Student: The site has a lysine just one residue in from the target's amino terminus. The target is a DUF306 domain-containing protein from Leptomonas, with this sequence: MKMSILFDKYNVEEFDSAPFTEHATVVFTKGEIGMMGLHAKVANVMSGDLHDQNHVLKGLVISTMMYGTETQMELERALSHGCDSGMAYKLRGGKVTLTTDSHTIVLTPQ

The binder is a nanobody, which starts as: QVQLQESGGGLVQPGGSLRLSCAASGTSTRLEDLGWYRQAPGKERELVASITDSNDTDYAESVEGRFTISRDNVKNTLYLQMNSLKPEDTAMYYCRDYDTMSWGQGTQVTVSS

Predicted structure:
């Protein structure tokens, strides 16, 4: 499995096994060799570059400073922390599941 | 931007074979990592097979041993050889260029007795 299979535009479908009812998007793009660009839009725009180490995504993400709903802010914190500490990824049925130390996020292609 | 065009779909009996092709076009197009996806009516799109620019391949469990992904870098063409076809393989098949996030328009495969 190679990180390039993640390159797509996604909606956030689930957060911690529950439907995510806010509109939120995640885009993975090709970056420099061994890197993948992240662009997420929840309440804030979050951007960063991730590398893949044994099927775990990790990297630095920066964000705008806007307030959203508590549900939006929780997802943003999970993404930010997940990128910092590591997010395992799995592609199944076109959906990407990101698993952090404390959260799961399910992405579906737009 | 690359343009992708699938071909080779059709109606086939269970146990039959088809070979799908995906031709890439565009000025000075160089393909790296590619994949085949499929989507049946009422179902989510799923990855069938992927291939890297160095010919490392990966397959969905449901098609392992029956389908073979391959590529011709001179012709900029991606292939999917589908053998031992089953009714559950019925779907619209799409090729994917990961680097540009491009999809083809799809080719229909129908397996019916």
């Amino acid at each position: 499995m190679k990180m390039s299979i993640l390159f797509d535009k996604y909606n956030v479908e689930e957060f911690d096994s529950a439907p995510f009812t806010e509109h939120a998007t995640v885009v993975f793009t090709k970056g420099e060799i061994g890197m993948m660009g992240l662009h997420a839009k929840v309440a804030n725009v979050m951007s960063g570059d991730l590398h893949d180490q044994n099927h775990v995504l990790k990297g630095l993400v920066i964000s705008t400073m806007m307030y959203g709903t508590e549900t939006q802010m929780e997802l943003e914190r999970a993404l930010s922390h997940g990128c910092d500490s590591g997010m395992a990824y799995k592609l199944r049925g076109g959906k990407v599941t990101l698993t952090t130390d404390s959260h799961t996020i399910v992405l579906t292609p737009q | 931007q690359v343009q992708l065009q699938e071909s080779g779909g059709g109606l086939v009996q269970p146990g039959g074979s088809l070979r799908l092709s995906c031709a890439a076009s565009g000025t000075s197009t160089r393909l790296e990592d590619l994949g085949w996806y499929r989507q049946a009516p009422g179902k989510e799109r799923e990855l069938v097979a992927s291939i890297t620019d160095s010919n490392d391949t990966d397959y969905a469990e449901s098609v392992e041993g029956r389908f073979t992904i391959s590529r011709d870098n001179v012709k900029n063409t991606l292939y999917l050889q589908m053998n031992s076809l089953k009714p559950e393989d019925t779907a619209m098949y799409y090729c994917r260029d990961y680097d540009t996030m491009s999809w083809g328009q799809g080719t229909q495969v129908t397996v019916s007795s």

How do the two meet?

Tutor: The structures and every change in binding described here are predictions, not measurements. Numbering runs sequentially along each chain, not by an antibody scheme. That lysine, K2, sits in a loop and touches the binder's T52 in CDR2 and D33 in CDR1. D33 forms a salt bridge with it and a hydrogen bond with the target's S4.

In CDR3, Y98 rests on the target's helical S4 and I5, R96 pairs with its D8 and bonds to its F7 backbone, and M101 lies against its F7, D8 and K9. The binder's E32 and D99 both pair with K30 on a target strand. In the framework, E44 pairs with the target's K95, and R45 meets its G94 backbone to backbone.

Student: What comes of D to Q at position 33, T to V at position 52 and Y to I at position 98?

Tutor: Predicted binding is far weaker, and the starting design remains the parent, meaning the best so far. The mutations remove a charge beside the target's K2 and a ring from its S4 and I5. No reliable pose emerges, so the new contacts are unknown.

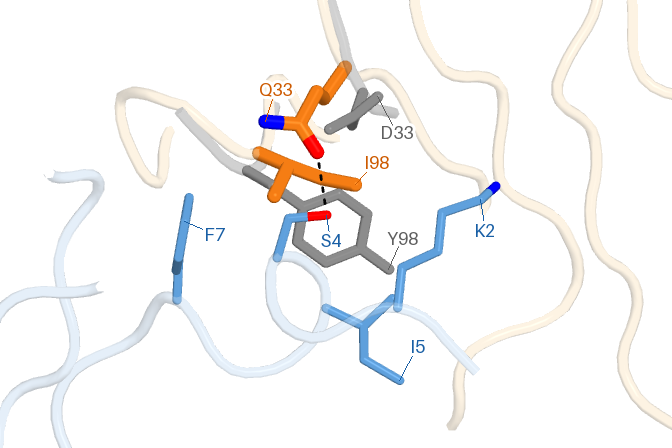
Y to I at position 98 and D to Q at position 33, with old side chains gray, new ones orange and the target's K2, S4, I5 and F7 blue. These views use one predicted model apiece and draw its polar contacts as dashes; some don't hold up in repeat predictions, and the text doesn't count them.

Student: And R to V at position 96 with Y to D at position 98?

Tutor: That is computed to be very unfavorable. Valine cannot reproduce arginine's salt bridge to the target's D8, and aspartate offers little of tyrosine's packing surface. Either loss could matter, but the variant cannot be placed with confidence.

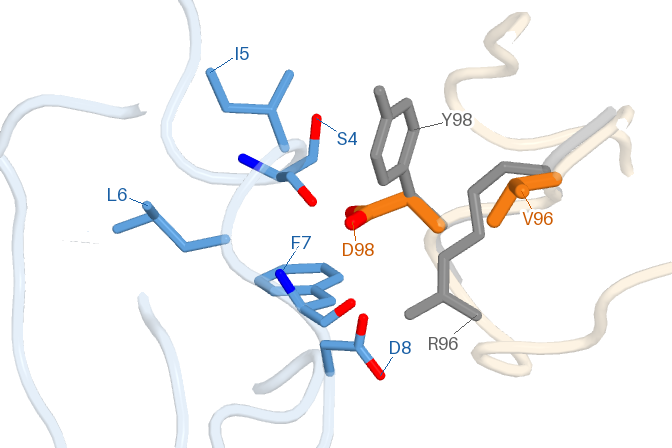
Y to D at position 98 and R to V at position 96, overlaid on the parent's pose beside target residues S4 through D8.

Student: What about D to N at position 33 and S to D at position 54?

Tutor: The pair is predicted to be helpful, and this variant becomes the parent. N33 still touches the target's S4, though without the hydrogen bond or the K2 salt bridge. Position 54, previously without a stable contact, now grazes the target's M1. Nearby, the binder's T52 gains packing against M1 and D53 bonds to its backbone, so a closer CDR2 may outweigh the losses.

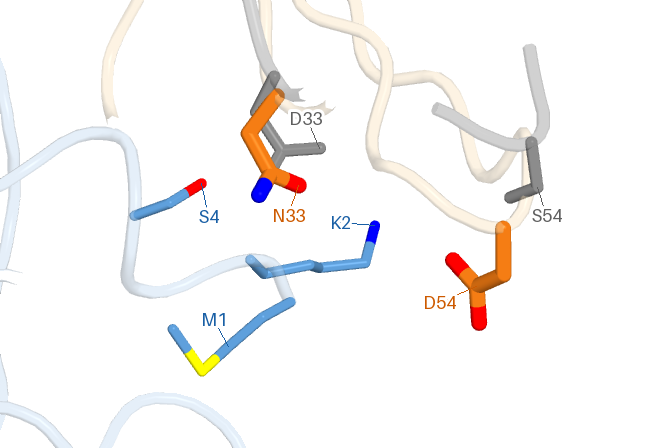
D to N at position 33 and S to D at position 54, with the target's M1, K2 and S4.

Student: How does S to T at position 50 fare with Y to L at position 98?

Tutor: It is predicted to be very harmful. In the parent, S50 in CDR2 only brushes the target's I5, while Y98 covers S4 and I5. Leucine may fit that helix poorly, or threonine may crowd it, but there is no dependable pose to tell.

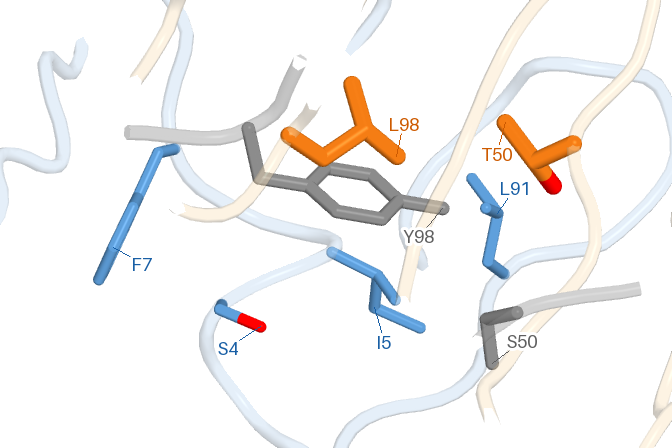
Y to L at position 98 and S to T at position 50, with the target's S4, I5, F7 and L91.

Student: Suppose the mutations are T to R at position 52 and Y to N at position 98?

Tutor: Predicted binding is much weaker, with no trustworthy placement. T52 lies against the target's M1 and K2, where arginine would bring like charges together. Asparagine also gives up the ring at 98, so the blame cannot be divided.

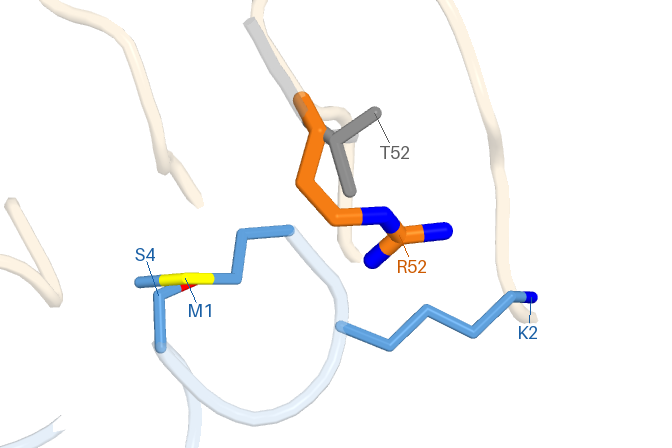
T to R at position 52, overlaid on the parent's pose beside the target's M1, K2 and S4.

Student: And E to Q at position 32 with D to Y at position 56?

Tutor: Together they are computed to be strongly unfavorable. In this parent E32 pairs with the target's K30, and D56 in CDR2 with its K2. Both charges disappear, which is a plausible cause, although the new arrangement is uncertain.

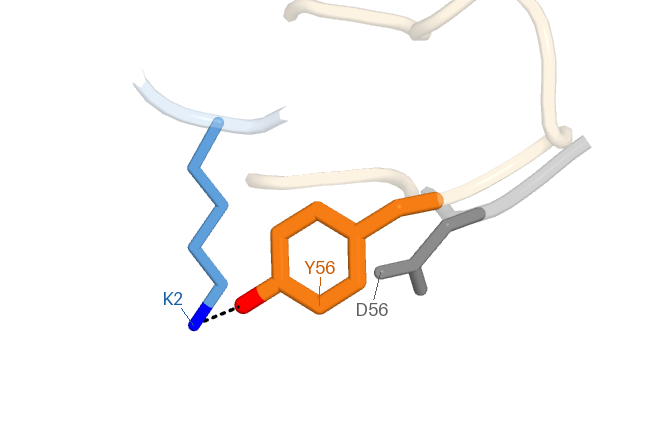
D to Y at position 56, with the target's K2.

Student: What happens with E to S at position 32 and N to D at position 33?

Tutor: This is predicted to be harmless but no real gain, so the parent stays. D33 recovers its hydrogen bond to the target's S4, while the bridge from position 32 to K30 goes, as do the contacts of the binder's T52 and D53 with M1. Gains and losses may cancel.

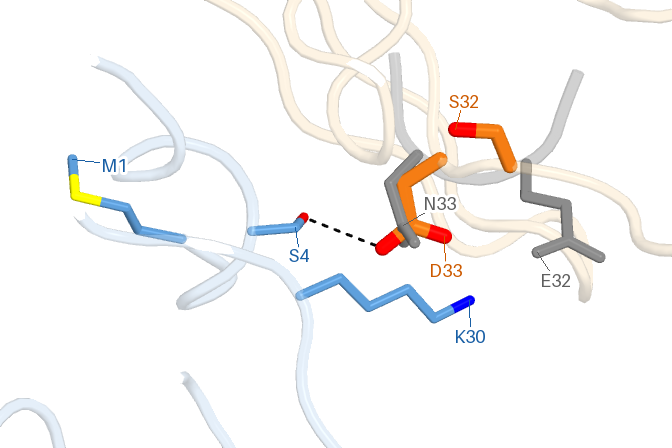
N to D at position 33 and E to S at position 32, with the target's M1, S4 and K30.

Student: How about D to E at position 54 and D to L at position 99?

Tutor: Predicted binding is far weaker. E54 reaches the target's K2 for a salt bridge, but L99 loses the one to K30 and only skims M1, S4, F7 and K30. The binder shifts: its N33 moves from S4 to I5, its Y37 and D58 meet the target's D8 and R92, and its T52 and D53 release M1. The new contacts apparently do not compensate.

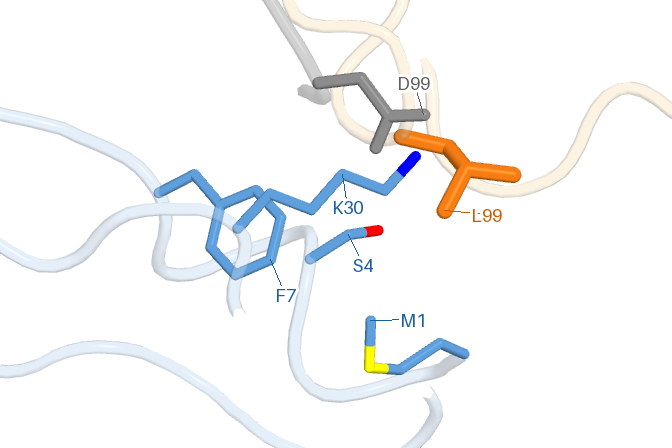
D to L at position 99, with the target's M1, S4, F7 and K30.

Student: What of N to D at position 33, T to Y at position 52 and D to S at position 53?

Tutor: Predicted binding is stronger, and all three pass into the new parent. D33 regains the hydrogen bond to the target's S4. Y52 keeps the packing on M1 and K2 and adds a bond to the K2 backbone. S53 lets go of the M1 backbone, but the binder's D58 now bonds there, while its D54 pairs with K2 and its L47 touches I5. The fuller grip on the terminus may explain the gain, though no single mutation can claim it.

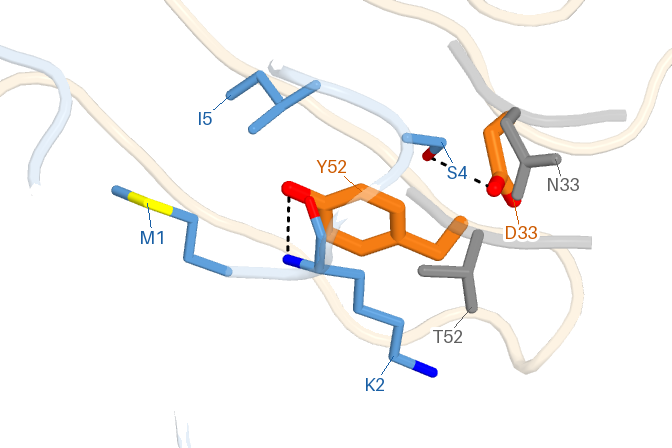
T to Y at position 52 and N to D at position 33, with the target's M1, K2, S4 and I5.

Student: Then D to I at position 33, S to I at position 50 and Y to F at position 98?

Tutor: The combination is predicted to be very harmful and yields no convincing pose. Isoleucine cannot make D33's hydrogen bond to the target's S4, and at 50 it adds bulk near I5. Phenylalanine keeps the ring, but this variant cannot show whether a ring alone suffices.

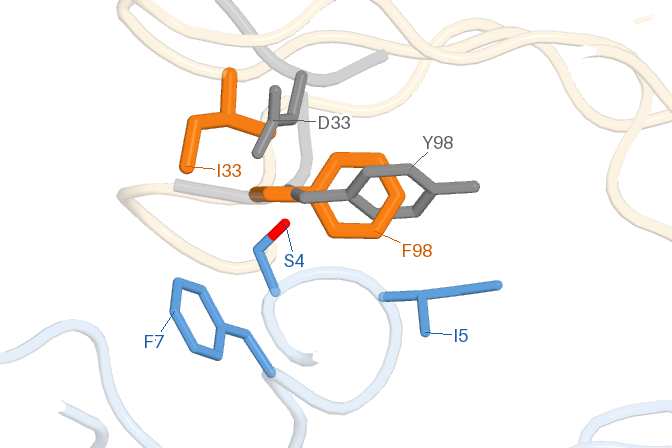
Y to F at position 98 and D to I at position 33, with the target's S4, I5 and F7.

Student: And S to T at position 50, D to Y at position 58 and R to S at position 96?

Tutor: Those are computed to be highly unfavorable. In the parent, D58 holds the target's M1, and R96 holds its D8 and F7 backbone. Disturbing two anchors at once is a likely reason, though the variant's own contacts are unresolved.

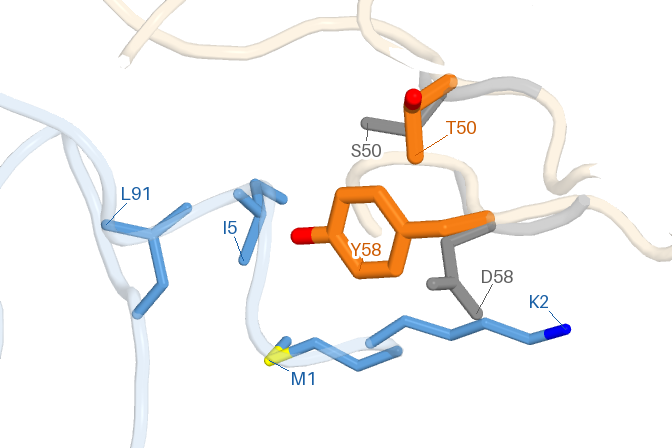
D to Y at position 58 and S to T at position 50, overlaid on the parent's pose beside the target's M1, K2, I5 and L91.

Student: What about Y to R at position 52, D to P at position 56 and Y to R at position 98?

Tutor: Predicted binding is much weaker, and the pose is unreliable. Two packing rings become positive side chains at a site already carrying lysines. Proline also replaces a residue touching the target's K2 and may distort CDR2.

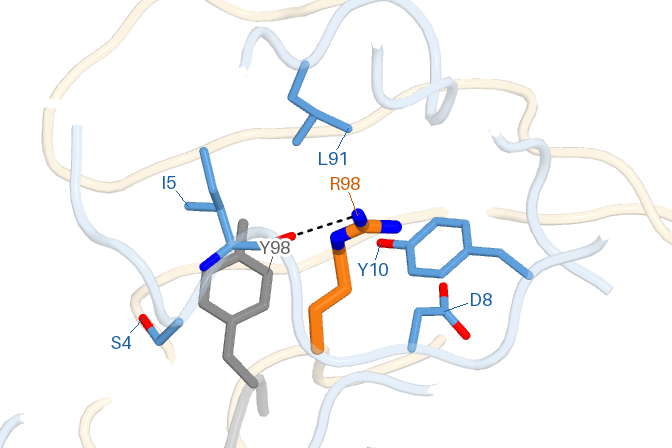
Y to R at position 98, with the target's S4, I5, D8, Y10 and L91.

Student: What do E to S at position 32 and N to G at position 55 do?

Tutor: They are predicted to be helpful, and both are carried forward. Neither position has a stable target contact before or after, since E32 no longer pairs with K30 in the parent. Elsewhere, the binder's D56 gains a salt bridge to K2 and its L47 leaves I5. Glycine may let CDR2 turn more comfortably, but direct contacts at the mutated positions do not explain the result.

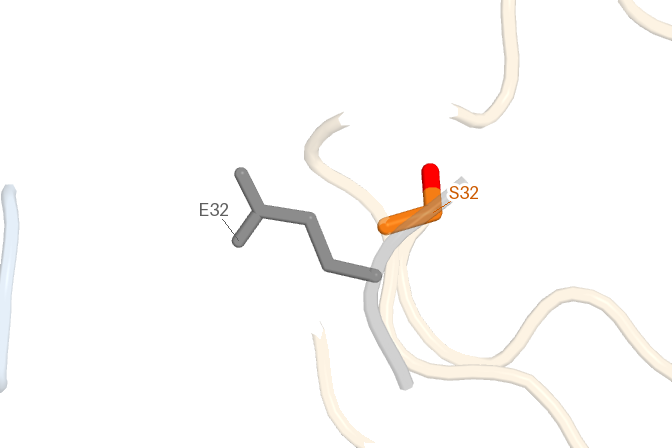
E to S at position 32, with no target residue near enough to draw.

Student: And L to T at position 31 with D to G at position 33?

Tutor: This CDR1 pair is computed to be very unfavorable. T31 loses leucine's faint touch on the target's K30, G33 only grazes S4 with no hydrogen bond, and the binder shifts. Since asparagine serves at 33 in an earlier parent, lost packing or a looser loop may matter more than lost charge.

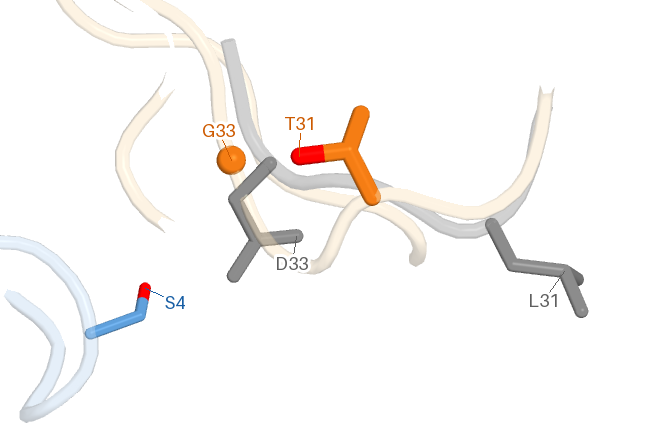
D to G at position 33 and L to T at position 31, with the target's S4.

Student: How do D to W at position 54, D to F at position 99 and M to S at position 101 fare?

Tutor: Predicted binding is far weaker, with no credible pose. The aromatic residues cannot replace the salt bridges to the target's K2 and K30. Serine is also probably too small to cover its F7, D8 and T29, as M101 does in the parent.

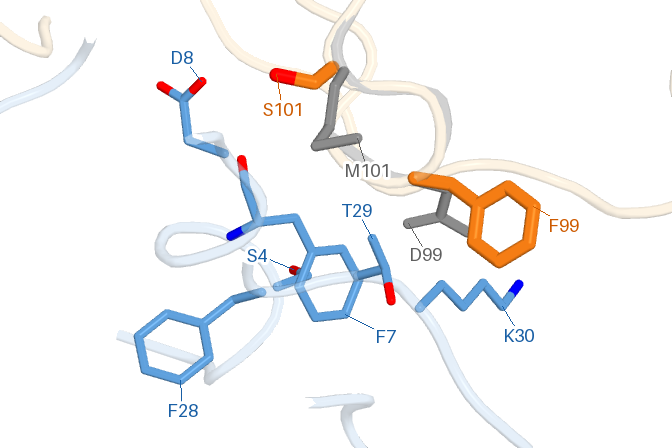
D to F at position 99 and M to S at position 101, overlaid on the parent's pose beside the target's S4, F7, D8, F28, T29 and K30.

Student: What about Y to D at position 52 and D to T at position 56?

Tutor: That is predicted to be very harmful. D52 gains a salt bridge to the target's K2 but loses tyrosine's packing on M1 and its bond to the K2 backbone. T56 drops away from K2. Moving the charge seems a poor trade for those contacts.

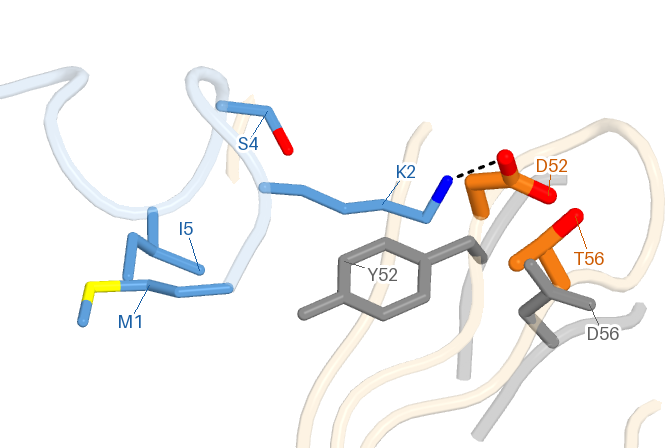
Y to D at position 52 and D to T at position 56, with the target's M1, K2, S4 and I5.

Student: And D to M at position 99 with M to Y at position 101?

Tutor: The variant is computed to be strongly unfavorable. M99 lies against the target's F7 and K30 without a salt bridge. Y101 keeps F7 and D8, trades T29 for K9 and bonds to the F28 backbone, while the binder's R96 adds a bond to the I5 backbone. The missing charge pair may outweigh these additions, although it is not tested alone.

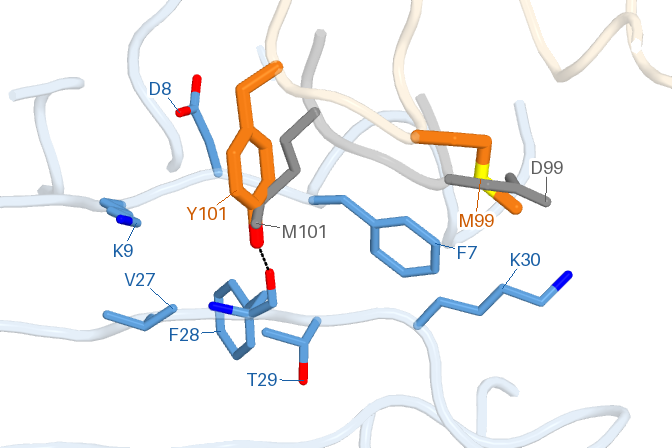
M to Y at position 101 and D to M at position 99, with the target's F7, D8, K9 and V27 through K30.

Student: What comes of D to N at position 54, Y to T at position 98 and D to T at position 99?

Tutor: Predicted binding is much weaker. N54 makes a hydrogen bond to the target's K2 in place of a salt bridge, and the binder's D56 loses its packing there. T98 merely brushes S4 and F7, and T99 touches K30 without pairing charges. These neutral side chains appear to hold each patch more loosely.

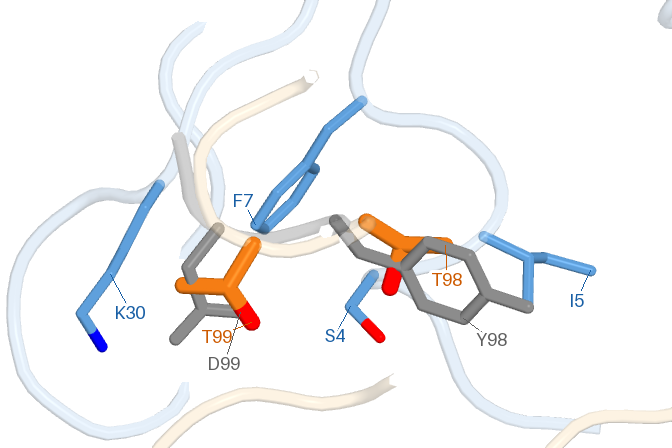
D to T at position 99 and Y to T at position 98, with the target's S4, I5, F7 and K30.

Student: Which design is best overall?

Tutor: The current parent, whose predicted binding is far stronger than the start's and whose modelled interface is confident. It carries E to S at position 32, T to Y at position 52, D to S at position 53, S to D at position 54 and N to G at position 55: QVQLQESGGGLVQPGGSLRLSCAASGTSTRLSDLGWYRQAPGKERELVASIYSDGDTDYAESVEGRFTISRDNVKNTLYLQMNSLKPEDTAMYYCRDYDTMSWGQGTQVTVSS

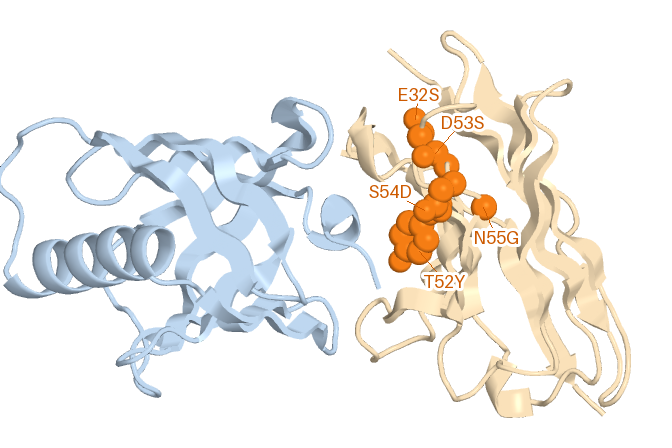
The whole final complex, with the target pale blue, the binder pale orange and side chains that differ from the start as orange spheres.

Student: So what does this target want from a binder?

Tutor: The predictions favor an acidic CDR2 around the target's amino terminus, with D54 and D56 pairing with K2, D58 bonding to the M1 backbone and Y52 lying across both residues. At the target's helix, they favor a small polar side chain at 33 against S4 and tyrosine at 98 over S4 and I5. The rest of CDR3 supplies a positive R96 for the target's D8, a negative D99 for its K30 and a flexible, nonpolar M101 against its F7, D8 and T29.

Binder positions 32, 53 and 55 can take small residues. Avoid glycine at 33, a charge at 52, and replacing D56, R96, Y98 or D99. Every such variant has much weaker predicted binding, though each carries other mutations too, so the individual preferences remain inferences.